The starting design is an antibody Fv that sits against several strands and the adjoining loops of the bacterial ATP synthase epsilon chain. All structures and outcomes here are predictions about the interface, untested by experiment.

Target: MATIRLEIVTPEKMLVREDVDEVVVPGEDGYLGVLPGHTPLLATLKGGDLWYRKGSEKTHVEIAGGFAEVLPDRVTILAEASAAAAPAP

Starting design: VH: QVQLQESGPGLVKPSETLSLTCSISGVSISDLLNSWIRQSPGKGLEWIGYIFTPLMSNYNPSLKSRLTISVDTSKNQFSLKITSVTAADTAVYYCASLEFGESVSIFYWGQGTPVTVSS VL: EIVLTQSPATLSVSPGGRASLSCRASQSNIRNVSWYQQKPGQAPRLVIYGGSNRPTDISPRFSGSRSGTDFNLTISRMQSGDFAVYFCQQSYNFRYTFGQGTKLEIK

A model of the two together, with the target as the first chain:
Amino acid sequence: MATIRLEIVTPEKMLVREDVDEVVVPGEDGYLGVLPGHTPLLATLKGGDLWYRKGSEKTHVEIAGGFAEVLPDRVTILAEASAAAAPAP
Amino acid sequence: QVQLQESGPGLVKPSETLSLTCSISGVSISDLLNSWIRQSPGKGLEWIGYIFTPLMSNYNPSLKSRLTISVDTSKNQFSLKITSVTAADTAVYYCASLEFGESVSIFYWGQGTPVTVSS
Amino acid sequence: EIVLTQSPATLSVSPGGRASLSCRASQSNIRNVSWYQQKPGQAPRLVIYGGSNRPTDISPRFSGSRSGTDFNLTISRMQSGDFAVYFCQQSYNFRYTFGQGTKLEIK
């Protein structure tokens, strides 16, 4: 059963490192859905809701922008975390 | 243990190309965001650029037109080229690679290699 | 363009004393800085990351804090090995910038 290795990193740490069935990213030109076997591409991301699915479970990650490299078996995202996701004293 | 080591000529003539290589041991270069940083008395620490994946790189805008960073995964090395150098490019050059962690990400630094641009 | 301005340029402290180093970010989207120590002829060494966290090999005498766009590194009970140049560094949007440095010297 084919999966995607999803890695989402910020300059400070790795937020996500999961094998997933699907990932949807907020591309600058619209949302981009990625399934296993997607052709290679590099996308600029805008702020918004990124989500990924493992089986029936969806997980959402709010990002403030970034870059995605898509390969047939992996997606690597360099992201800025949303201000809402940062810890507040 | 992860180790980075810079190599290349320490003296470069003006208008020629500065060329350096960073060799990495203890971790795959493919797992790192690989950067060049230089340090000079006039500018302090200056980030030059990085390469993370074959498609992802970012360069300091002030150097972008003269700058190439490349990766050779088979040798676990990445390189820096700066064309058309001047005395302003005289510096100690560091390679520094970021390993992403769940709690903290770590920069590994090379020892630094001095490069002088002089006739 | 994000600028980190460090002050003072030079700080003289007696052994056993307390040093407080300042780093001010030019933009409010900078939430954290890292602090590096550099001794002559050596590469920078990380002493504080994520604004206030210490690597495991760094003494609890080192602490970092933030107030708005002002970031501070505090070193208590100064030891001989603490006299060095210190840089703050930010990494917003994977674009790294460094402060110009504060030289911490023996009084």
């Amino acid at each position: 059963m084919a999966t995607i290795r999803l890695e989402i990193v910020t300059p400070e740490k790795m937020l996500v490192r999961e094998d997933v069935d699907e990932v949807v990213v907020p591309g600058e030109d619209g949302y981009l859905g990625v399934l296993p076997g997607h052709t290679p591409l590099l996308a600029t991301l805008k702020g918004g809701d990124l989500w990924y699915r493992k089986g029936s479970e969806k997980t959402h990650v709010e990002i403030a922008g970034g870059f995605a490299e898509v390969l047939p078996d992996r997606v690597t995202i360099l992201a800025e975390a949303s201000a809402a996701a940062a810890p507040a004293p | 243990q992860v180790q980075l080591q810079e190599s290349g000529p320490g003296l470069v003539k003006p208008s020629e190309t500065l060329s350096l290589t960073c060799s990495i041991s203890g971790v795959s270069i493919s797992d790192l965001l690989n950067s060049w940083i230089r340090q000079s008395p006039g500018k302090g620490l200056e980030w030059i650029g990085y390469i993370f994946t074959p498609l992802m790189s970012n360069y300091n805008p002030s150097l972008k037109s003269r700058l190439t960073i490349s990766v050779d995964t088979s040798k676990n090395q990445f390189s820096l080229k700066i064309t058309s150098v001047t005395a302003a490019d005289t510096a100690v050059y560091y390679c520094a690679s970021l390993e992403f962690g769940e709690s903290v990400s770590i920069f590994y630094w090379g020892q630094g290699t001095p490069v002088t641009v002089s006739s | 363009e994000i600028v980190l301005t460090q002050s003072p340029a030079t700080l003289s402290v007696s052994p056993g004393g307390r040093a407080s180093l300042s780093c001010r970010a030019s933009q409010s989207n900078i939430r954290n800085v890292s602090w590096y120590q550099q001794k002559p002829g050596q590469a920078p060494r990380l002493v504080i990351y994520g604004g206030s966290n210490r690597p495991t090999d760094i003494s609890p005498r080192f602490s970092g804090s933030r107030s708005g766009t002002d970031f501070n590194l505090t070193i208590s009970r100064m030891q001989s090995g603490d006299f060095a140049v210190y840089f703050c560094q930010q990494s917003y949007n994977f674009r790294y910038t460094f402060g110009q440095g504060t030289k911490l010297e023996i009084k």

Numbering is sequential along each chain. H: and L: mark the binder's heavy and light chains, and target residues have no prefix.

H:Tyr50, H:Phe52 and H:Met56 gather around Leu78, while L:Phe94 covers Val9, Thr10, Pro11 and Leu78. From CDR-H3, H:Phe100 lies against Val9 and Met14, and the backbones of H:Gly101 and H:Ser105 hydrogen-bond to those of Met14 and Glu12, respectively.

Trial 1 puts valine in place of L:Ser91, asparagine in place of L:Tyr92 and lysine in place of L:Asn93, and is predicted to be neutral. Valine keeps the Pro11 contact. Packing against Glu80 fades at L:92 but appears at L:93, perhaps an even exchange. The starting design remains the working design.

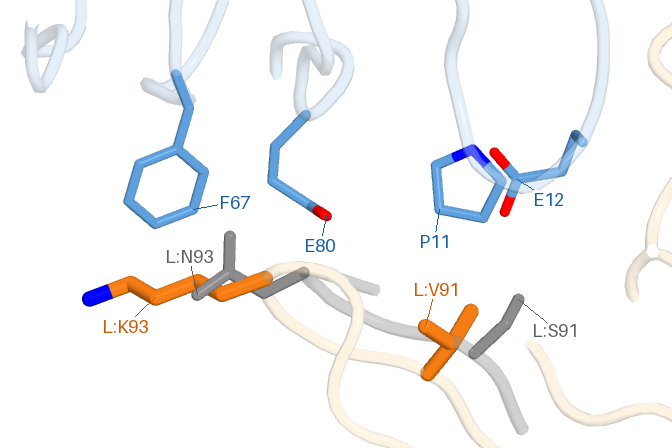
Valine at L:91 and lysine at L:93 with Pro11, Glu12 and Glu80, showing old side chains in gray, new ones in orange and target residues in blue. In every panel, a dashed line is a polar contact in that particular model; a bond that most other predictions lack is treated as absent in the text.

In trial 2, serine in place of L:Asn93 is predicted to be beneficial. The backbone hydrogen bond to Glu80 disappears, serine only grazes Pro11 and Glu80, and L:Tyr92 comes off Glu80. These losses do not explain the gain. Serine joins the working design.

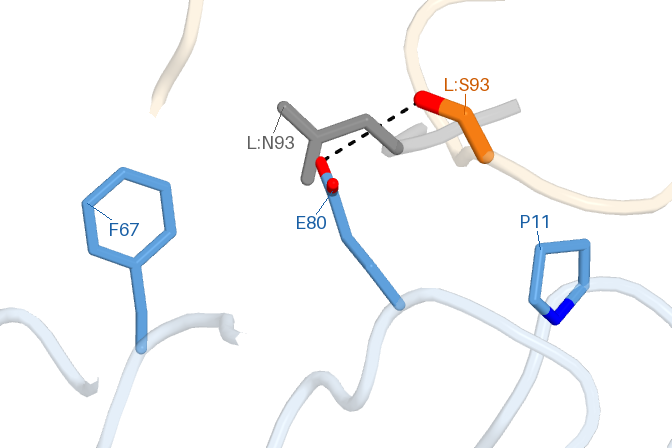
Serine in place of L:Asn93, with Pro11, Phe67 and Glu80.

Trial 3, tryptophan in place of L:Phe94, is predicted to be neutral. The larger ring covers the same residues, and tryptophan, which carries a ring NH, adds a hydrogen bond to the Ala79 backbone. However, H:Leu33 and H:Tyr50 lose contact with Leu78, possibly cancelling the benefit. Phenylalanine stays.

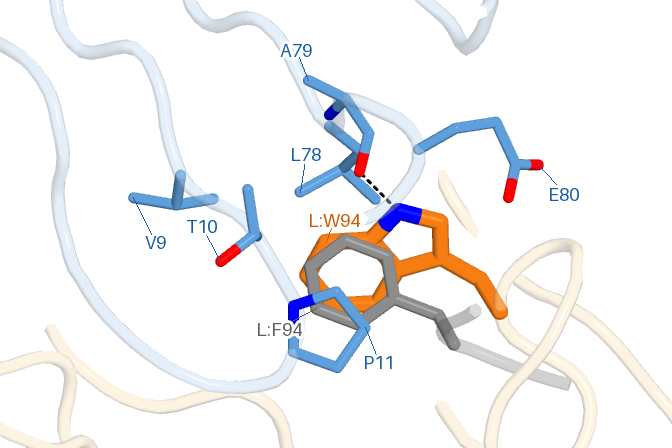
Tryptophan in place of L:Phe94, with Val9, Pro11, Leu78 and Ala79.

Trial 4 combines tryptophan in place of H:Phe100, isoleucine in place of H:Gly101 and valine in place of H:Glu102. The set is predicted to be strongly deleterious. Tryptophan still covers Val9 and Met14, but H:101 loses its backbone bond to Met14. Glycine allows conformations that branched isoleucine resists, a plausible cause, although no substitution is isolated.

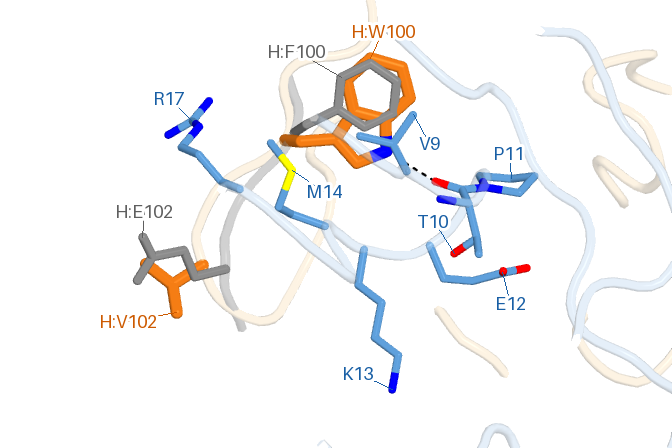
Tryptophan at H:100 and valine at H:102, with Val9, Lys13 and Met14.

With phenylalanine in place of H:Leu33, arginine in place of H:Phe100 and valine in place of L:Tyr96, trial 5 is predicted to be strongly deleterious. The original residues touch Leu78, Val9, Met14 and Pro11, all nonpolar. Arginine's charge may suit this surface poorly, but the variant cannot be placed reliably, so its contacts are unknown.

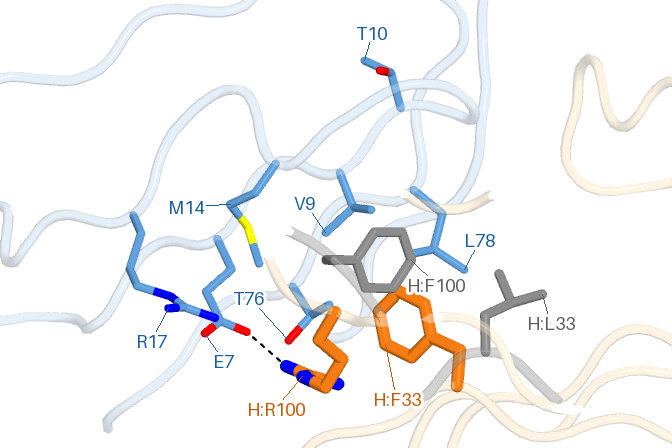
Arginine at H:100 and phenylalanine at H:33, with Val9, Met14 and Leu78.

Leucine in place of L:Tyr92, trial 6, is predicted to be strongly deleterious. Tyrosine rests against Ala81, whereas leucine finds no lasting contact, and H:Leu33 also leaves Leu78. The reach of the aromatic ring may matter here.

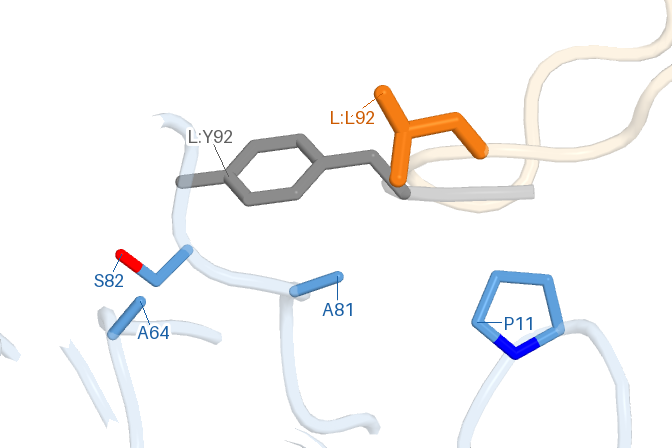
Leucine in place of L:Tyr92, with Pro11, Ala81 and Ser82.

Trial 7 puts aspartate in place of L:Asn32 and is predicted to be deleterious. Asparagine lightly brushes Glu12, while aspartate has no stable contact. Repulsion between the carboxylates is a reasonable inference, since charges interact without touching.

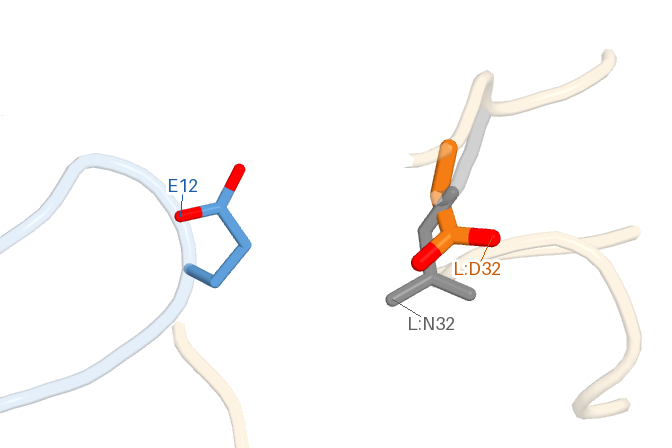
Aspartate in place of L:Asn32, with Glu12.

Trial 8 brings asparagine in place of H:Leu55, tryptophan in place of L:Phe94 and leucine in place of L:Tyr96. Together they are predicted to be neutral. Asparagine meets Leu42 and hydrogen-bonds to Glu69, tryptophan bonds to the Ala79 backbone, and leucine keeps the Pro11 contact. Extra hydrogen bonds need not help, since polar groups give up water to form them. None of these substitutions is carried forward here.

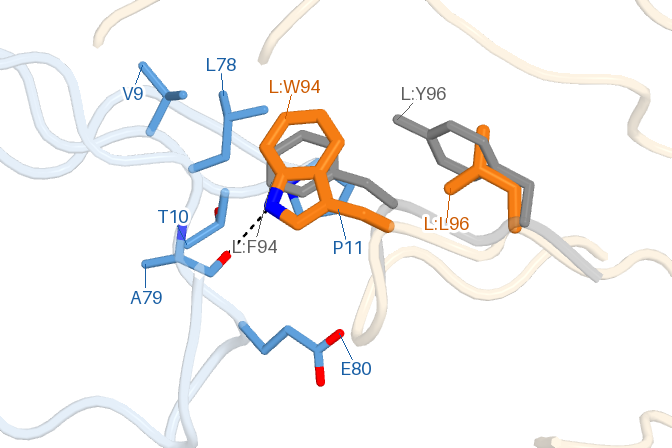
Tryptophan at L:94 and leucine at L:96, with Pro11, Leu78 and Ala79.

In trial 9, tyrosine in place of H:Leu55, glutamine in place of L:Gly50 and methionine in place of L:Phe94 are predicted to be strongly deleterious. No dependable pose emerges. Added bulk at the light contacts with Leu42 and Glu12, or loss of the ring over Pro11 and Leu78, could be responsible.

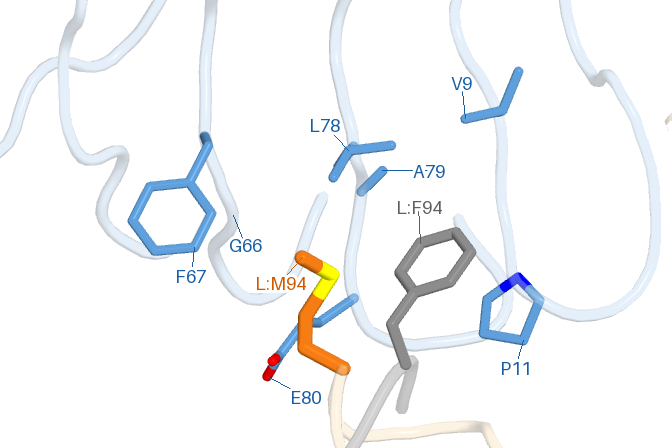
Methionine in place of L:Phe94, laid onto the earlier design's pose, with Val9, Pro11 and Leu78.

Trial 10, asparagine in place of H:Leu55 alone, is predicted to be beneficial. Leucine only skims Leu42 and Glu69, whereas asparagine settles against Leu42. H:Met56 also gains contact with Thr76, and L:Tyr92 with Glu80. A compact polar residue may let the loop seat more closely. The working design takes on the asparagine.

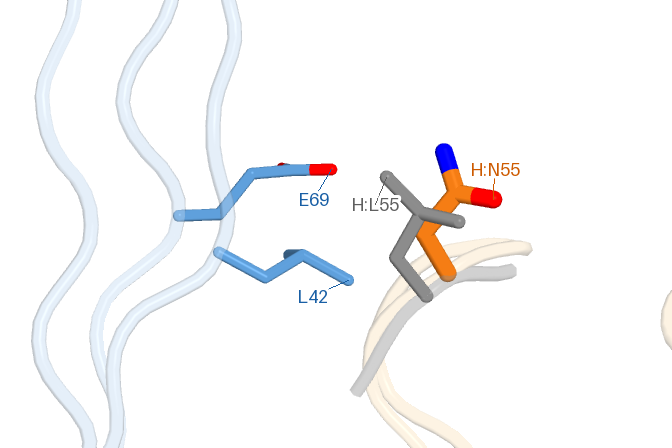
Asparagine in place of H:Leu55, with Leu42 and Glu69.

On this background, trial 11 puts tryptophan in place of L:Phe94 and is predicted to be strongly deleterious. The Ala79 bond forms, but H:Leu33 leaves Leu78, H:Leu98 leaves Pro11, and L:Tyr92 loses a backbone bond to Ala81. Since the same substitution is neutral in trial 3, the cost of fitting the larger ring seems to depend on its surroundings.

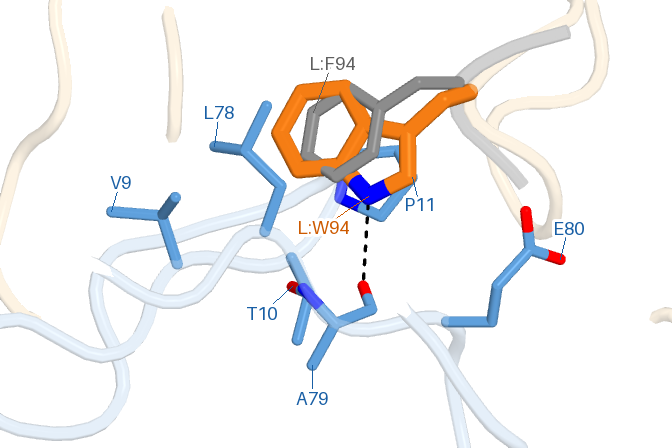
Tryptophan in place of L:Phe94, with Pro11, Leu78, Ala79 and Glu80.

Trial 12 has glutamate in place of H:Ser103, threonine in place of L:Arg31 and tryptophan in place of L:Phe94, a combination predicted to be deleterious. Glutamate, like serine, hardly reaches Lys13, so the opposite charges form no evident salt bridge. Threonine gives up a faint contact with Ser82, and tryptophan again bonds to Ala79. The contacts leave the decline unexplained.

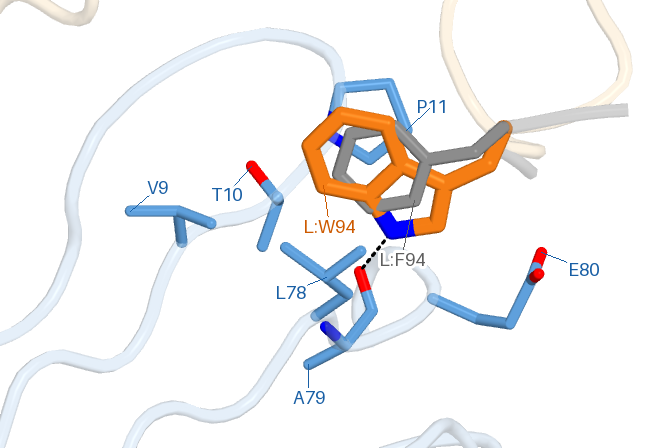
Tryptophan at L:94, with Val9, Thr10, Pro11 and Ala79.

Trial 13 has asparagine in place of H:Ser105, threonine in place of L:Arg31 and tryptophan in place of L:Phe94, and is predicted to be beneficial. Asparagine keeps serine's backbone pairing with Glu12. Its other hydrogen bonds move from the backbone of Glu12 and Lys13 to that of Thr10 and Pro11, and it lies against Glu12 and Lys13. L:Tyr96 gains a bond to the Pro11 backbone, while threonine and tryptophan behave as in trial 12.

An amide both donates and accepts hydrogen bonds, which may suit this loop's exposed backbone. Yet trials 12 and 13 also differ at H:103, so asparagine cannot take sole credit. All three substitutions enter the working design.

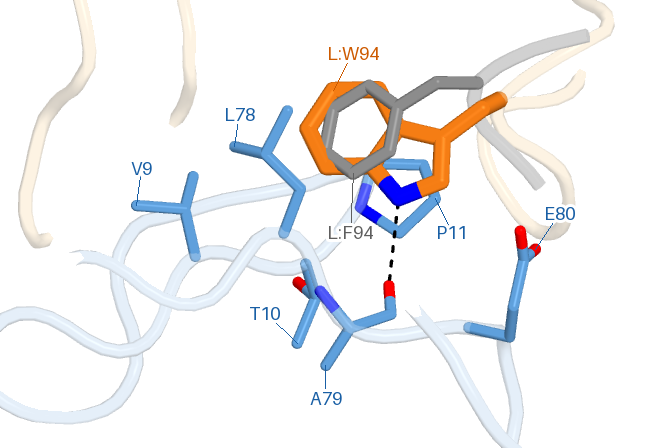
Tryptophan at L:94, with Thr10, Pro11, Leu78 and Ala79.

Aspartate in place of L:Tyr92, trial 14, is predicted to be strongly deleterious. The Ala81 contact is lost and the binder shifts, leaving aspartate just within reach of Lys13. As with leucine, losing the ring may be the cause, although trial 1 tolerates asparagine here when both neighbors also change.

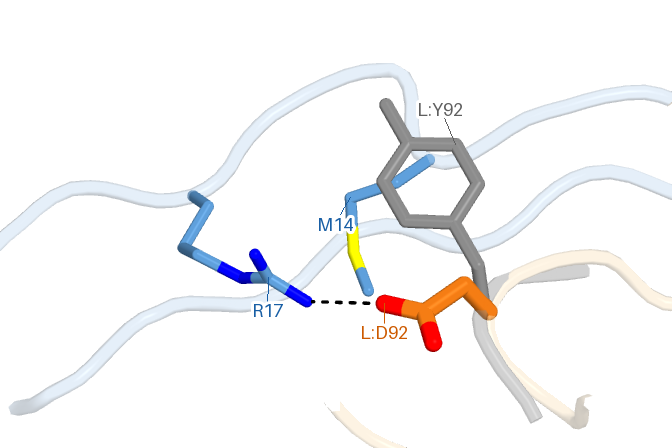
Aspartate in place of L:Tyr92, with Met14 and Arg17 and the old binder laid onto the new pose.

In trial 15, asparagine in place of L:Ser91 is predicted to be deleterious. Serine sits against Glu12 and pairs with its backbone. Asparagine touches Pro11 instead, and L:Tyr96 loses its packing and hydrogen bond there. The amide may disturb this local network, but size alone is a doubtful explanation, given the valine in trial 1.

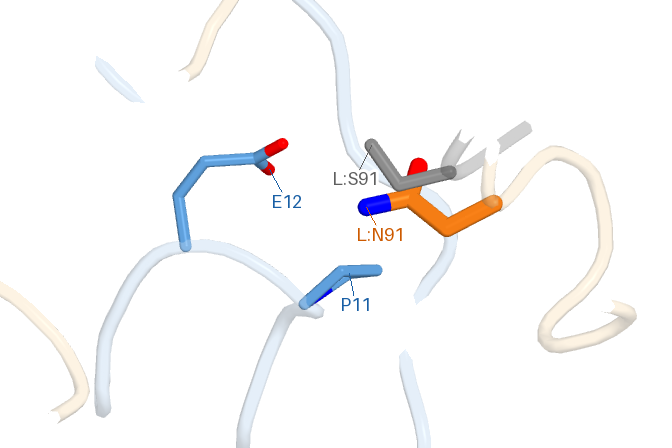
Asparagine in place of L:Ser91, with Pro11 and Glu12 and the old binder laid onto the new pose.

Trial 16 puts serine in place of H:Glu102, valine in place of H:Ser103 and glycine in place of L:Tyr96. The set is predicted to be deleterious. The heavy-chain positions remain marginal near Lys13, while glycine forfeits tyrosine's packing and hydrogen bond at Pro11. That loss is the likeliest cause, though it is not tested alone.

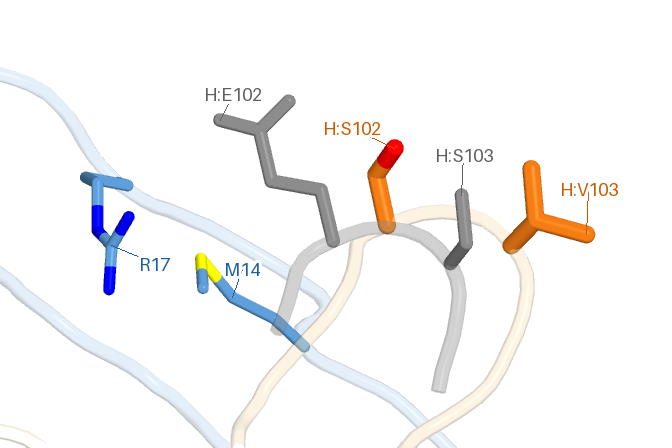
Serine at H:102 and valine at H:103, with Met14 and Arg17.

The best design overall comes from trial 13, carrying H:Asn55, H:Asn105, L:Thr31, L:Ser93 and L:Trp94. Its interface is confidently modelled and predicted to be far better than the starting one.

Final design: VH: QVQLQESGPGLVKPSETLSLTCSISGVSISDLLNSWIRQSPGKGLEWIGYIFTPNMSNYNPSLKSRLTISVDTSKNQFSLKITSVTAADTAVYYCASLEFGESVNIFYWGQGTPVTVSS VL: EIVLTQSPATLSVSPGGRASLSCRASQSNITNVSWYQQKPGQAPRLVIYGGSNRPTDISPRFSGSRSGTDFNLTISRMQSGDFAVYFCQQSYSWRYTFGQGTKLEIK

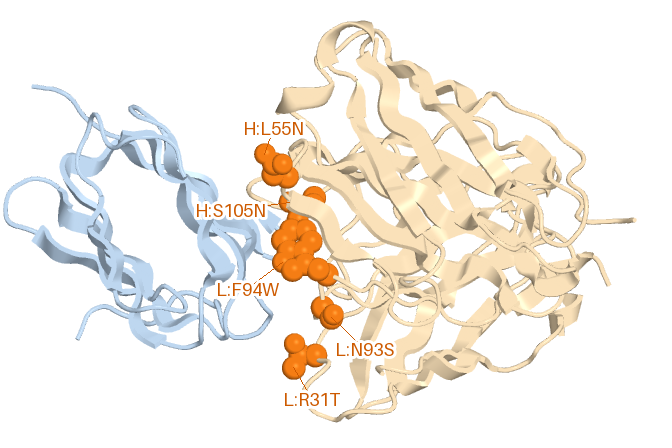
The whole final complex, with the target pale blue, the binder pale orange and side chains that differ from the start as orange spheres.

Against this target, the predictions favor nonpolar cover for the strands: H:Tyr50, H:Phe52 and H:Met56 around Leu78, H:Phe100 over Val9 and Met14, and an aromatic ring at L:94 spanning Pro11 and Leu78. Tryptophan is favored there only in combination. They also favor hydrogen bonds to the backbone from Thr10 to Met14, supplied by flexible H:Gly101, the amide-bearing H:Asn105, small L:Ser91 and L:Tyr96. At the edges, they prefer compact polar residues at H:55 and L:93, and tyrosine at L:92 against Ala81.

They argue against a negative charge beside Glu12, replacing L:Tyr92 on its own, and combinations that add bulk at H:101, put charge at H:100 or strip the side chain from L:96. An added hydrogen bond is no assurance of a predicted gain, especially when neighboring contacts give way to make room for it.